Target, a bacterial ribosome-associated protein: MTSEERPPIRLDQFLKQQGAVGTGGHAKVVIQAGEVTLNGAVETKRRKQLSPGDIVAYAGEEWRVV
Starting antibody, heavy chain then light chain: VH: EVQLVESGGGLVQPGGSLRLSCAASGFTSNDTFMHWVRQAPGKGLEWVASIFLSSGRTSYADSVKGRFTISADTSKNTAYLQMNSLRAEDTAVYYCAREAVYDSDDDDDIDDYIAYWGQGTLVTVSS VL: DIQMTQSPSSLSASVGDRVTITCRASQSIYNVLAWYQQKPGKAPKLLIYSASSLQSGVPSRFSGSRSGTDFTLTISSLQPEDFATYYCQQSVNHHLTFGQGTKVEIK

Folding the sequences together gives this model.
Amino acid sequence: MTSEERPPIRLDQFLKQQGAVGTGGHAKVVIQAGEVTLNGAVETKRRKQLSPGDIVAYAGEEWRVV
Amino acid sequence: EVQLVESGGGLVQPGGSLRLSCAASGFTSNDTFMHWVRQAPGKGLEWVASIFLSSGRTSYADSVKGRFTISADTSKNTAYLQMNSLRAEDTAVYYCAREAVYDSDDDDDIDDYIAYWGQGTLVTVSS
Amino acid sequence: DIQMTQSPSSLSASVGDRVTITCRASQSIYNVLAWYQQKPGKAPKLLIYSASSLQSGVPSRFSGSRSGTDFTLTISSLQPEDFATYYCQQSVNHHLTFGQGTKVEIK
Repeated sequence: MTSEERPPIRLDQFLKQQGAVGTGGHAKVVIQAGEVTLNGAVETKRRKQLSPGDIVAYAGEEWRVV
Repeated sequence: EVQLVESGGGLVQPGGSLRLSCAASGFTSNDTFMHWVRQAPGKGLEWVASIFLSSGRTSYADSVKGRFTISADTSKNTAYLQMNSLRAEDTAVYYCAREAVYDSDDDDDIDDYIAYWGQGTLVTVSS
Repeated sequence: DIQMTQSPSSLSASVGDRVTITCRASQSIYNVLAWYQQKPGKAPKLLIYSASSLQSGVPSRFSGSRSGTDFTLTISSLQPEDFATYYCQQSVNHHLTFGQGTKVEIK
């Protein structure tokens, strides 16, 4: 089995894993307030599924989805 | 069925140390937060510390920062709170608490909230 | 930090009464608010999440509402098992905060 078979990670879950937010509610608020970008564009859908290679930015930091 | 069981509480002198444990069972994922929340006798709930179990990222209340360390060993399904330089005002029942984990087949926001609590363990800091 | 101001700190009521508890956030927390019930010697229990959504197994006499930064927990007809302390809680940043609690007692 390869990494392609893993479920896509959601934007809110990704921010939690990176330590960018301290709770699930924190993730919801910053995403829905338009403070998070995905590949350079504001993303407000907290449950947005991410793909490997996506670039998420928040609070002056960037993360690449692997 | 899911359970959280705290242990390690007891009587300790000011300036002393104690380590609390929170054993989790029945949970299917560690992609969630665990929190320690305390309650002094006759008082309200106070958040102490948080950890995202799968990544180990932490946060702390100002009142405990520098004295307490939250950690987790996911291979043992156990989280810990190392408490150093204890003070009388740290006397409380300490609860471990865990946010829900969602399989992402619903729009429910429950995974943003603490849904599971242990029974608590008492820490008494007294001369 | 976001302060959660809960009122009243205690109240006395009779079985069958309508009970209202309020919680005010010091700044916007959107609808990211939970209500917990705690009985003496027991852990807190989640009642309501997202300001107004009932947790599974919670009786329908409990309801929650929001107006701006003001949040309300209502018990439409108080039952003997509802005598407890109730807490609101926000989690919109790195630092979780609880209201100070409202103790609901037998009149």

The target is a ribosome-associated protein from bacteria, and the sequence shown may be only one domain of it. The binder is an antibody Fv, one heavy and one light variable domain, with each chain numbered sequentially from its first residue. The structures and binding effects described here were all computed, and none was measured.

The site on the target is compact and basic. Target Arg10, Lys16, Lys28, Arg46 and Arg47 supply positive charge, target Asp12 is a lone acid among them, and the stretch from target Gln17 to target His26 is rich in glycine and exposed backbone. In the starting model, the third heavy-chain loop carried a run of aspartates. Of these, heavy Asp109, Asp111 and Asp112 formed salt bridges with the basic residues. Heavy Phe33 and Phe52 packed on target Lys16 and its neighbours, while heavy Ser55 and Arg57 lay over target Gln17, Gln18 and Gly19. The light chain covered the other side, where light His94 touched target Val21, Gly22 and His26, and light Tyr30 and Val92 packed on target Val29. This design was the first reference.

### Round 1: heavy F52Q/S55T

With heavy F52Q/S55T, the binder was predicted to bind the target less avidly, so the reference stayed as it was. Both residues sit in the second heavy-chain loop. Phe52 had packed on target Lys16 and Gln17, and the Ser55 side chain had hydrogen-bonded to the backbone of target Gln17. The model placed neither replacement reliably. Glutamine is polar and lacks the aromatic face of phenylalanine, which may have cost packing, but the two mutations came together and their shares cannot be separated.

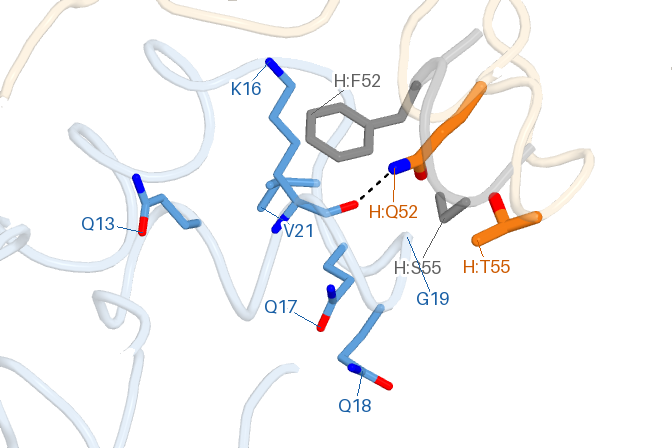
Close-up of heavy F52Q/S55T, with the old side chains in gray, the new ones in orange and target residues including Lys16, Gln17 and Gln18 in blue. Each close-up shows one of several predicted models, with close polar atoms joined by dashes; the text follows the consensus of the predictions, so the two can differ.

### Round 2: heavy D111E

Once heavy D111E was in the sequence, affinity was predicted to be about unchanged, and the mutation was not carried forward. Asp111, in the third heavy-chain loop, had formed salt bridges with target Arg10 and Arg47, with the like charge of target Asp12 close by. Glu111 kept the bridge to target Arg10 but not the one to target Arg47. Glutamate carries the same negative charge on a longer side chain, so the basic surroundings probably still suited it.

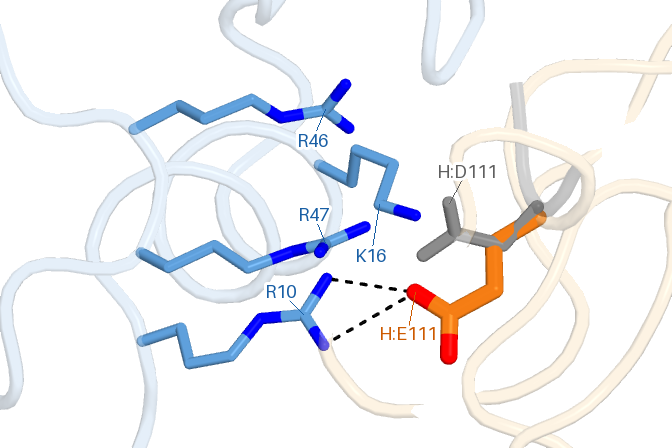
Close-up of heavy D111E beside target Arg10, Lys16, Arg46 and Arg47.

### Round 3: heavy S29D

The interface with the target after heavy S29D was predicted to be more stable, and the mutation was carried into a new reference. Ser29, in the first heavy-chain loop, had no lasting contact with the target. Asp29 came only marginally within reach of target Gln13, while nearby heavy Asp31 now packed on that same glutamine. On the light chain, Val92 lost its packing on target Val29. These small shifts do not fully explain the gain, though an added negative charge may suit a target this basic.

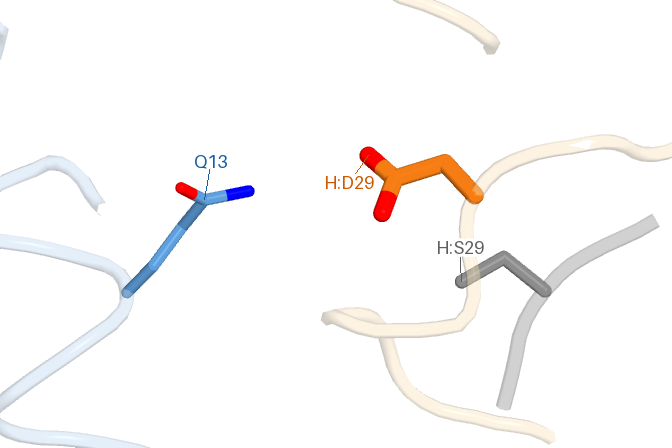
Close-up of heavy S29D near target Gln13.

### Round 4: heavy F33E, light H94Q

With heavy F33E and light H94Q, the binder was predicted to bind the target less avidly, and the reference was kept. Heavy Phe33 had packed on target Lys16, Gly22 and Thr23, and light His94 on target Val21 and Gly22. Neither new side chain settled into a dependable position. Both changes replaced a ring with a flexible polar chain, so lost packing is a reasonable inference, even though Glu33 brought a negative charge close to target Lys16. Which mutation mattered more cannot be told from this pair.

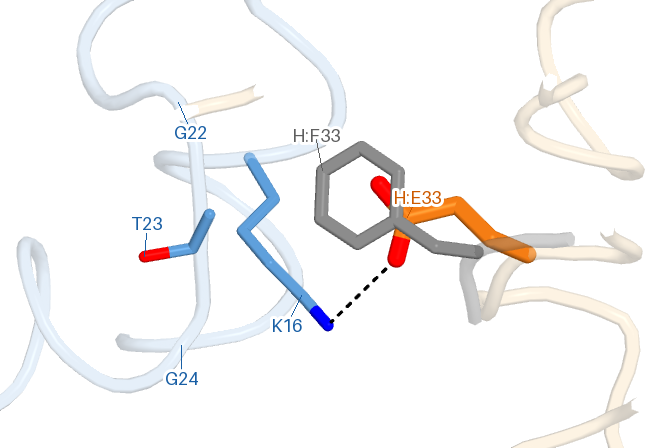
Close-up of heavy F33E, with target Lys16, Gly22, Thr23 and Gly24 drawn.

### Round 5: heavy Y102K

Once heavy Y102K was in the sequence, affinity was predicted to be lower, and the mutation was dropped. Tyr102, in the third heavy-chain loop, packed on target Arg47, and Lys102 still did. The list of contacts was therefore the same before and after, but the character of the contact was not. The likely reason is charge: lysine set a positive group against a positive arginine, where tyrosine had offered a neutral aromatic ring.

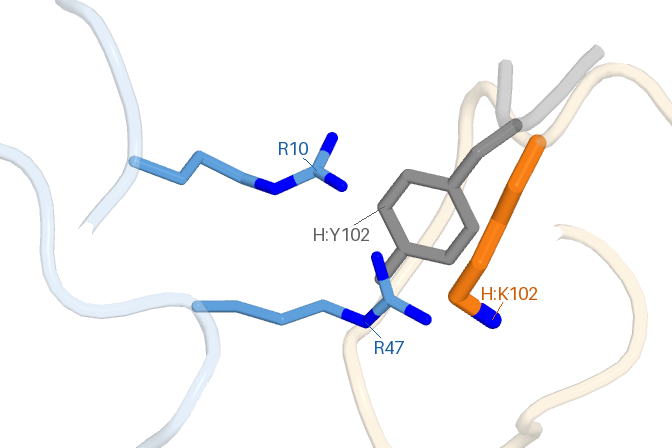
Close-up of heavy Y102K beside target Arg10 and Arg47.

### Round 6: heavy D112L

The interface with the target after heavy D112L was predicted to be far less stable, so the reference did not change. Asp112, near the end of the third heavy-chain loop, had packed on target Gly24 and formed a salt bridge with target Arg46. For Leu112 the model offered no trustworthy placement. Leucine is uncharged and greasy, so it could not have replaced the salt bridge, and that is probably much of the loss.

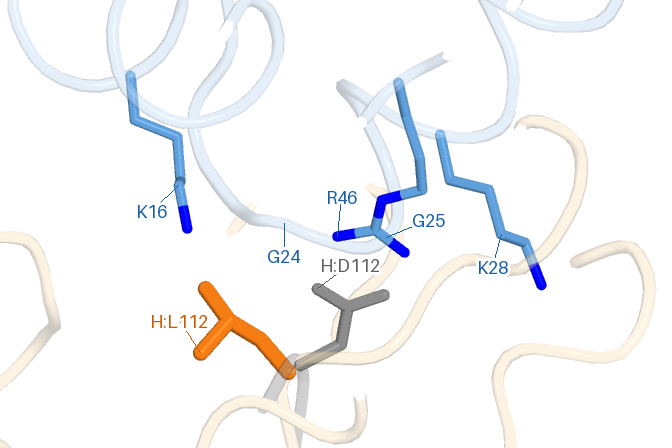
Close-up of heavy D112L, laid onto the earlier design's pose, with target Lys16, Gly24, Gly25, Lys28 and Arg46 drawn.

### Round 7: heavy D29I

With heavy D29I, the binder was predicted to bind the target far less avidly, and Asp29 was retained. This mutation returned to the position changed in round 3. Asp29 had made only a marginal contact with target Gln13, and Ile29 could not be placed with any confidence. So slight a contact does not account for so large a drop. Swapping a charged side chain for a hydrophobic one may have played a part, but the contacts leave most of the effect unexplained.

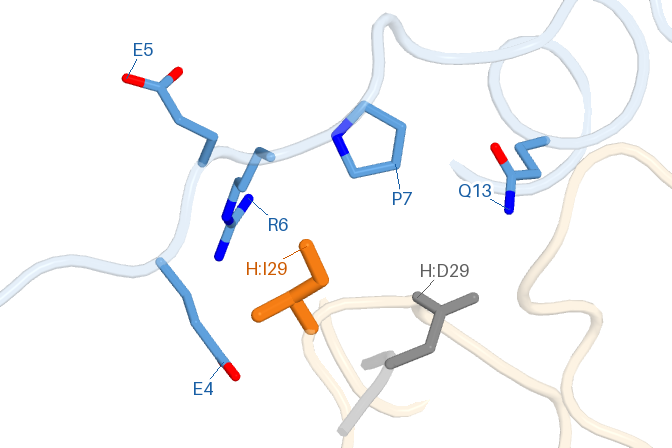
Close-up of heavy D29I, with target Glu4, Glu5, Arg6, Pro7 and Gln13 drawn.

### Round 8: heavy D31V/D112T

Once heavy D31V/D112T was in the sequence, affinity was predicted to be much lower, and neither mutation was kept. Asp31 had packed on target Gln13 and hydrogen-bonded to it through its own backbone. Asp112 had bridged target Arg46 and packed on target Gly24. The model could not position either new residue with assurance. Both mutations removed a negative charge from a binder facing a basic surface, which probably hurt, but the pair does not show how the loss was divided.

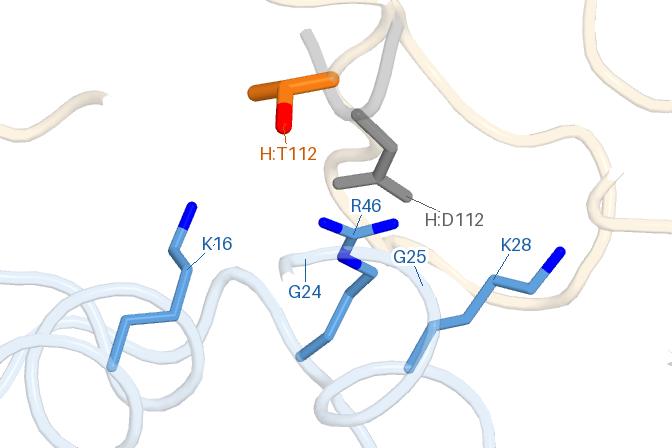
Close-up of heavy D112T, laid onto the earlier design's pose, with target Lys16, Gly24, Gly25, Lys28 and Arg46 drawn.

### Round 9: heavy F52I/D108E

The interface with the target after heavy F52I/D108E was predicted to be far less stable, and the reference stood. Phe52 had packed on target Lys16 and Gln17, while Asp108 had used its backbone to hydrogen-bond to target Arg47. Neither replacement had a pose worth relying on. Isoleucine is hydrophobic but not aromatic, so it may have been a poor stand-in for phenylalanine against lysine. Glutamate preserved the charge at position 108, yet with both mutations present neither can be blamed alone.

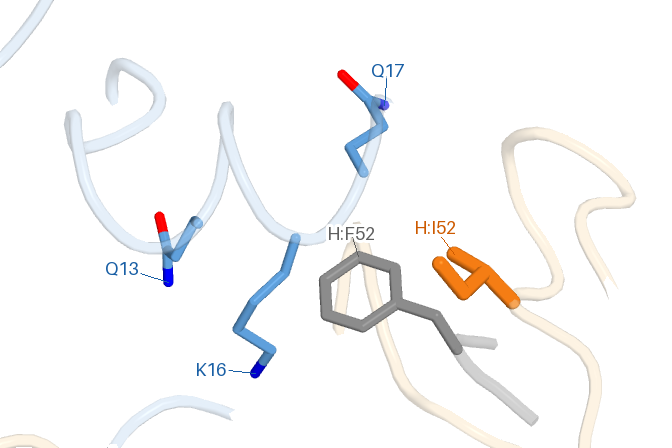
Close-up of heavy F52I near target Gln13, Lys16 and Gln17.

### Round 10: heavy I110E

With heavy I110E, the binder was predicted to bind the target less avidly, and the mutation was not adopted. Ile110 lies among the aspartates of the third heavy-chain loop but had no lasting contact with the target, and the pose of Glu110 was too uncertain to interpret. The contacts therefore give no direct explanation. One more acid did not help here, despite the basic target, perhaps because it crowded like charges together within the loop.

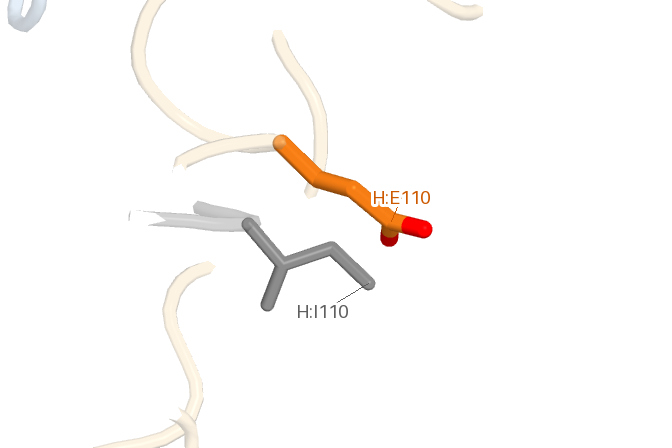
Close-up of heavy I110E, where no target residue is close enough to be drawn.

### Round 11: heavy D112S

Once heavy D112S was in the sequence, affinity was predicted to be lower, and Asp112 stayed. Ser112 made only fleeting contact with target Lys16, Gly24 and Gly25, and the salt bridge to target Arg46 was gone. The rest of the loop shifted too. Heavy Asp109 lost its bridges to target Lys28 and Arg46, and heavy Tyr102 no longer packed on target Arg47. In exchange, heavy Asp103 bridged target Arg47, and the backbones of heavy Ser104 and Asp106 hydrogen-bonded to it. Serine is small and polar but uncharged, so it probably could not hold the arginine as aspartate had.

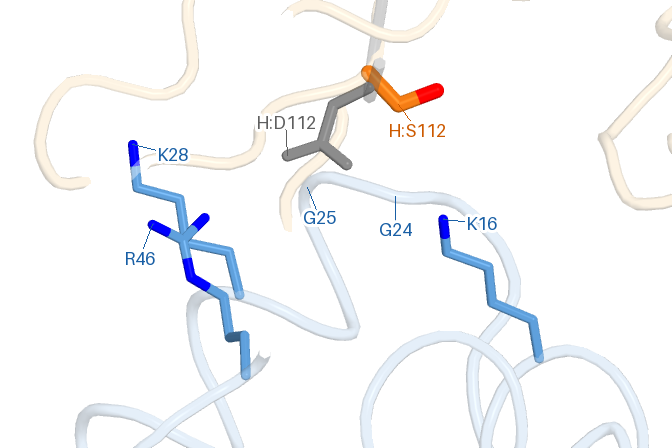
Close-up of heavy D112S, with target Lys16, Gly24, Gly25, Lys28 and Arg46 drawn.

### Round 12: heavy D109E

The interface with the target after heavy D109E was predicted to be far less stable, and the reference was left alone. Asp109 had formed salt bridges with target Lys28 and Arg46, and Glu109 had no pose that could be trusted. The charge was the same before and after, so charge alone cannot explain the result. The longer side chain may not have fitted where the shorter one did.

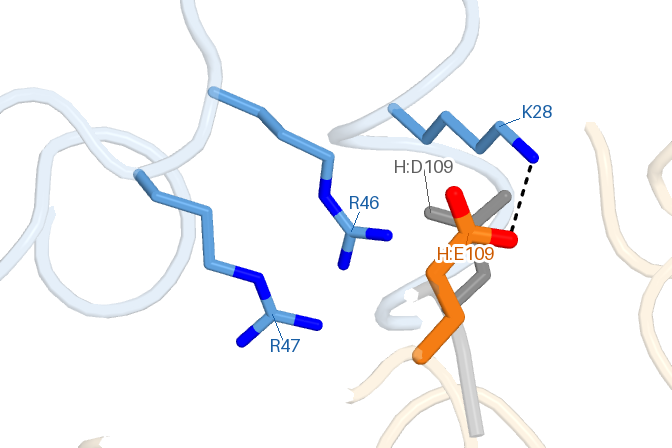
Close-up of heavy D109E beside target Lys28, Arg46 and Arg47.

### Round 13: heavy D111W

With heavy D111W, the binder was predicted to bind the target far less avidly, so Asp111 remained. It had bridged target Arg10 and Arg47, and the model was unsure where Trp111 would go. Glutamate had been tolerated at this position in round 2, whereas tryptophan is bulky and neutral. The lost negative charge is the likeliest reason, with size a possible contributor.

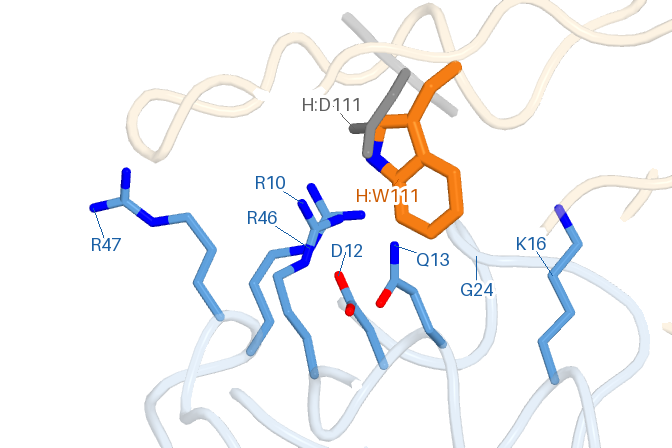
Close-up of heavy D111W, with target residues including Arg10, Asp12, Arg46 and Arg47 drawn.

### Round 14: heavy F33D

Once heavy F33D was in the sequence, affinity was predicted to be much lower, and Phe33 was kept. Its ring had packed on target Lys16, Gly22 and Thr23, while Asp33 could not be modelled with conviction. Here position 33 was changed on its own, unlike in round 4. A small acid cannot supply the packing of an aromatic ring, and a negative charge near target Lys16 evidently did not make up for it in the prediction.

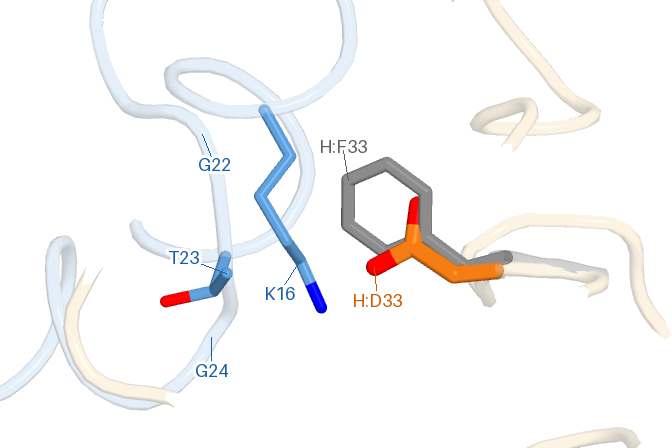
Close-up of heavy F33D, laid onto the earlier design's pose, with target Lys16, Gly22, Thr23 and Gly24 drawn.

### Round 15: heavy R57K

The interface with the target after heavy R57K was predicted to be more stable, and the mutation joined S29D in a new reference. Arg57, in the second heavy-chain loop, had packed on target Gln18 and Gly19, and its side chain had hydrogen-bonded to the backbone of target Gln18. Lys57 kept the packing but lost that hydrogen bond. Light Val92 again packed on target Val29. The positive charge was retained, but the contacts at position 57 do not themselves explain an improvement.

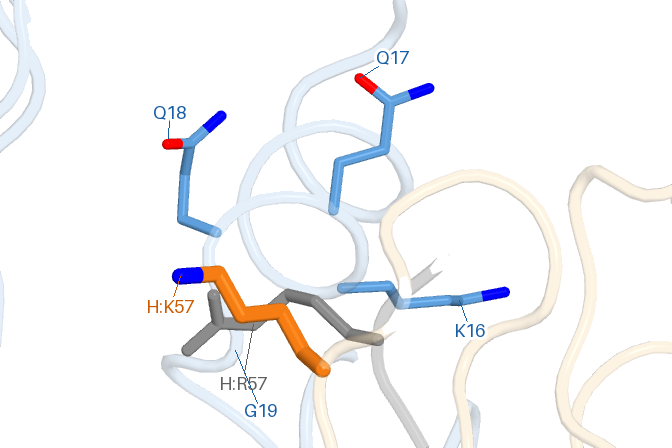
Close-up of heavy R57K over target Lys16, Gln17, Gln18 and Gly19.

### Round 16: heavy V101T, light H94Y

With heavy V101T and light H94Y, the binder was predicted to bind the target more avidly, and both mutations entered the new reference. Heavy residue 101 had no lasting target contact as valine or as threonine. Light His94 had packed on target Val21, Gly22 and His26 and hydrogen-bonded to the backbone of target Gly22. Tyr94 kept the packing and instead hydrogen-bonded to the backbone of target Gly19, Ala20 and Val21. Tyrosine combines a large aromatic ring with a polar hydroxyl, which suits such a surface. The contacts point to Tyr94, though the two mutations were never tested apart.

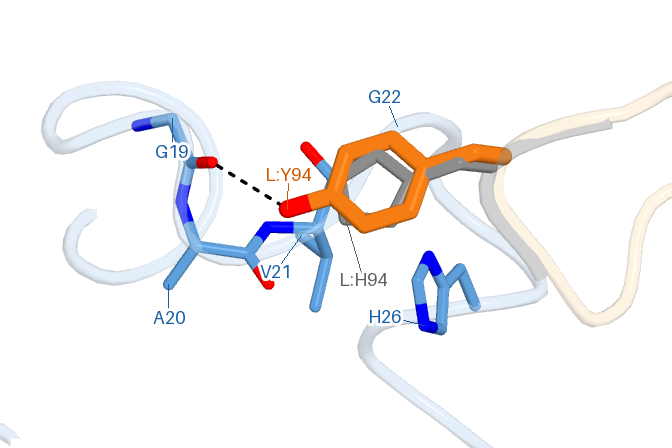
Close-up of light H94Y, with target Gly19, Ala20, Val21, Gly22 and His26 drawn.

### Round 17: heavy F52Q/K57E

Once heavy F52Q/K57E was in the sequence, affinity was predicted to be much lower, and the reference was unchanged. Phe52 had packed on target Lys16 and Gln17, and Lys57 on target Gln18 and Gly19. Neither substitute was placed convincingly. The pair removed an aromatic ring and reversed a charge, and either could have contributed, so the loss belongs to the combination.

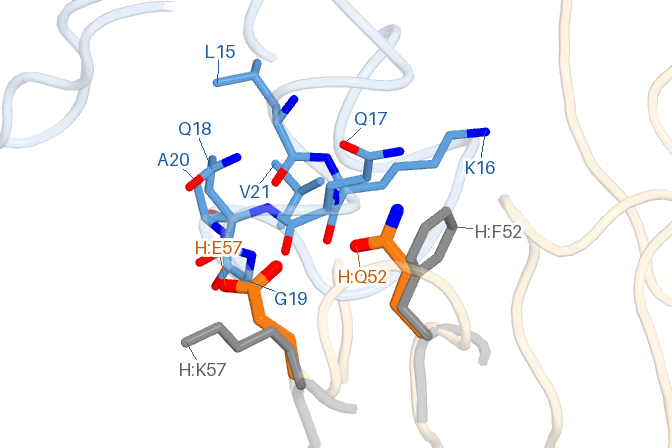
Close-up of heavy F52Q/K57E, laid onto the earlier design's pose, with target residues including Lys16, Gln17, Gln18 and Gly19 drawn.

### The best design

The best design carried heavy S29D, R57K and V101T together with light H94Y. It was predicted to bind far more strongly than the starting antibody, with moderate confidence in the modelled interface.

Final antibody, heavy chain then light chain: VH: EVQLVESGGGLVQPGGSLRLSCAASGFTDNDTFMHWVRQAPGKGLEWVASIFLSSGKTSYADSVKGRFTISADTSKNTAYLQMNSLRAEDTAVYYCAREATYDSDDDDDIDDYIAYWGQGTLVTVSS VL: DIQMTQSPSSLSASVGDRVTITCRASQSIYNVLAWYQQKPGKAPKLLIYSASSLQSGVPSRFSGSRSGTDFTLTISSLQPEDFATYYCQQSVNYHLTFGQGTKVEIK

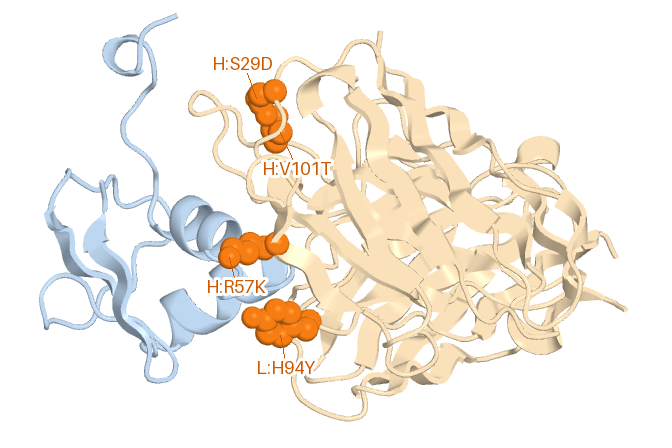
The whole final complex, with the target in pale blue, the binder in pale orange and the side chains that differ from the start as orange spheres.

### What this target wants from a binder

The predictions favor acids in the third heavy-chain loop, set against target Arg10, Lys28, Arg46 and Arg47, but each position has its own limits. Position 112 favored aspartate over leucine or serine, and threonine also fared badly in a pair. Position 109 favored aspartate even over glutamate. Position 111 accepted either acid but not tryptophan. More acid was not always better, as I110E showed, and at position 102 tyrosine was favored over a lysine facing target Arg47.

Around target Lys16, the predictions favor an aromatic side chain at heavy position 33, where aspartate alone was costly. Phenylalanine at position 52 looks valuable too, but every mutation there came with another, so that lesson is less certain. The same caution covers heavy Ser55, Asp31 and Asp108.

At the edge of the site, aspartate was favored at heavy position 29 over serine and especially isoleucine, for reasons the contacts barely show. Lysine was favored over arginine at heavy position 57, and glutamate there appeared only in a losing pair. On the light chain, tyrosine at position 94 is the most promising choice for the exposed backbone of target Gly19 to Val21, with the reservation that it arrived alongside V101T.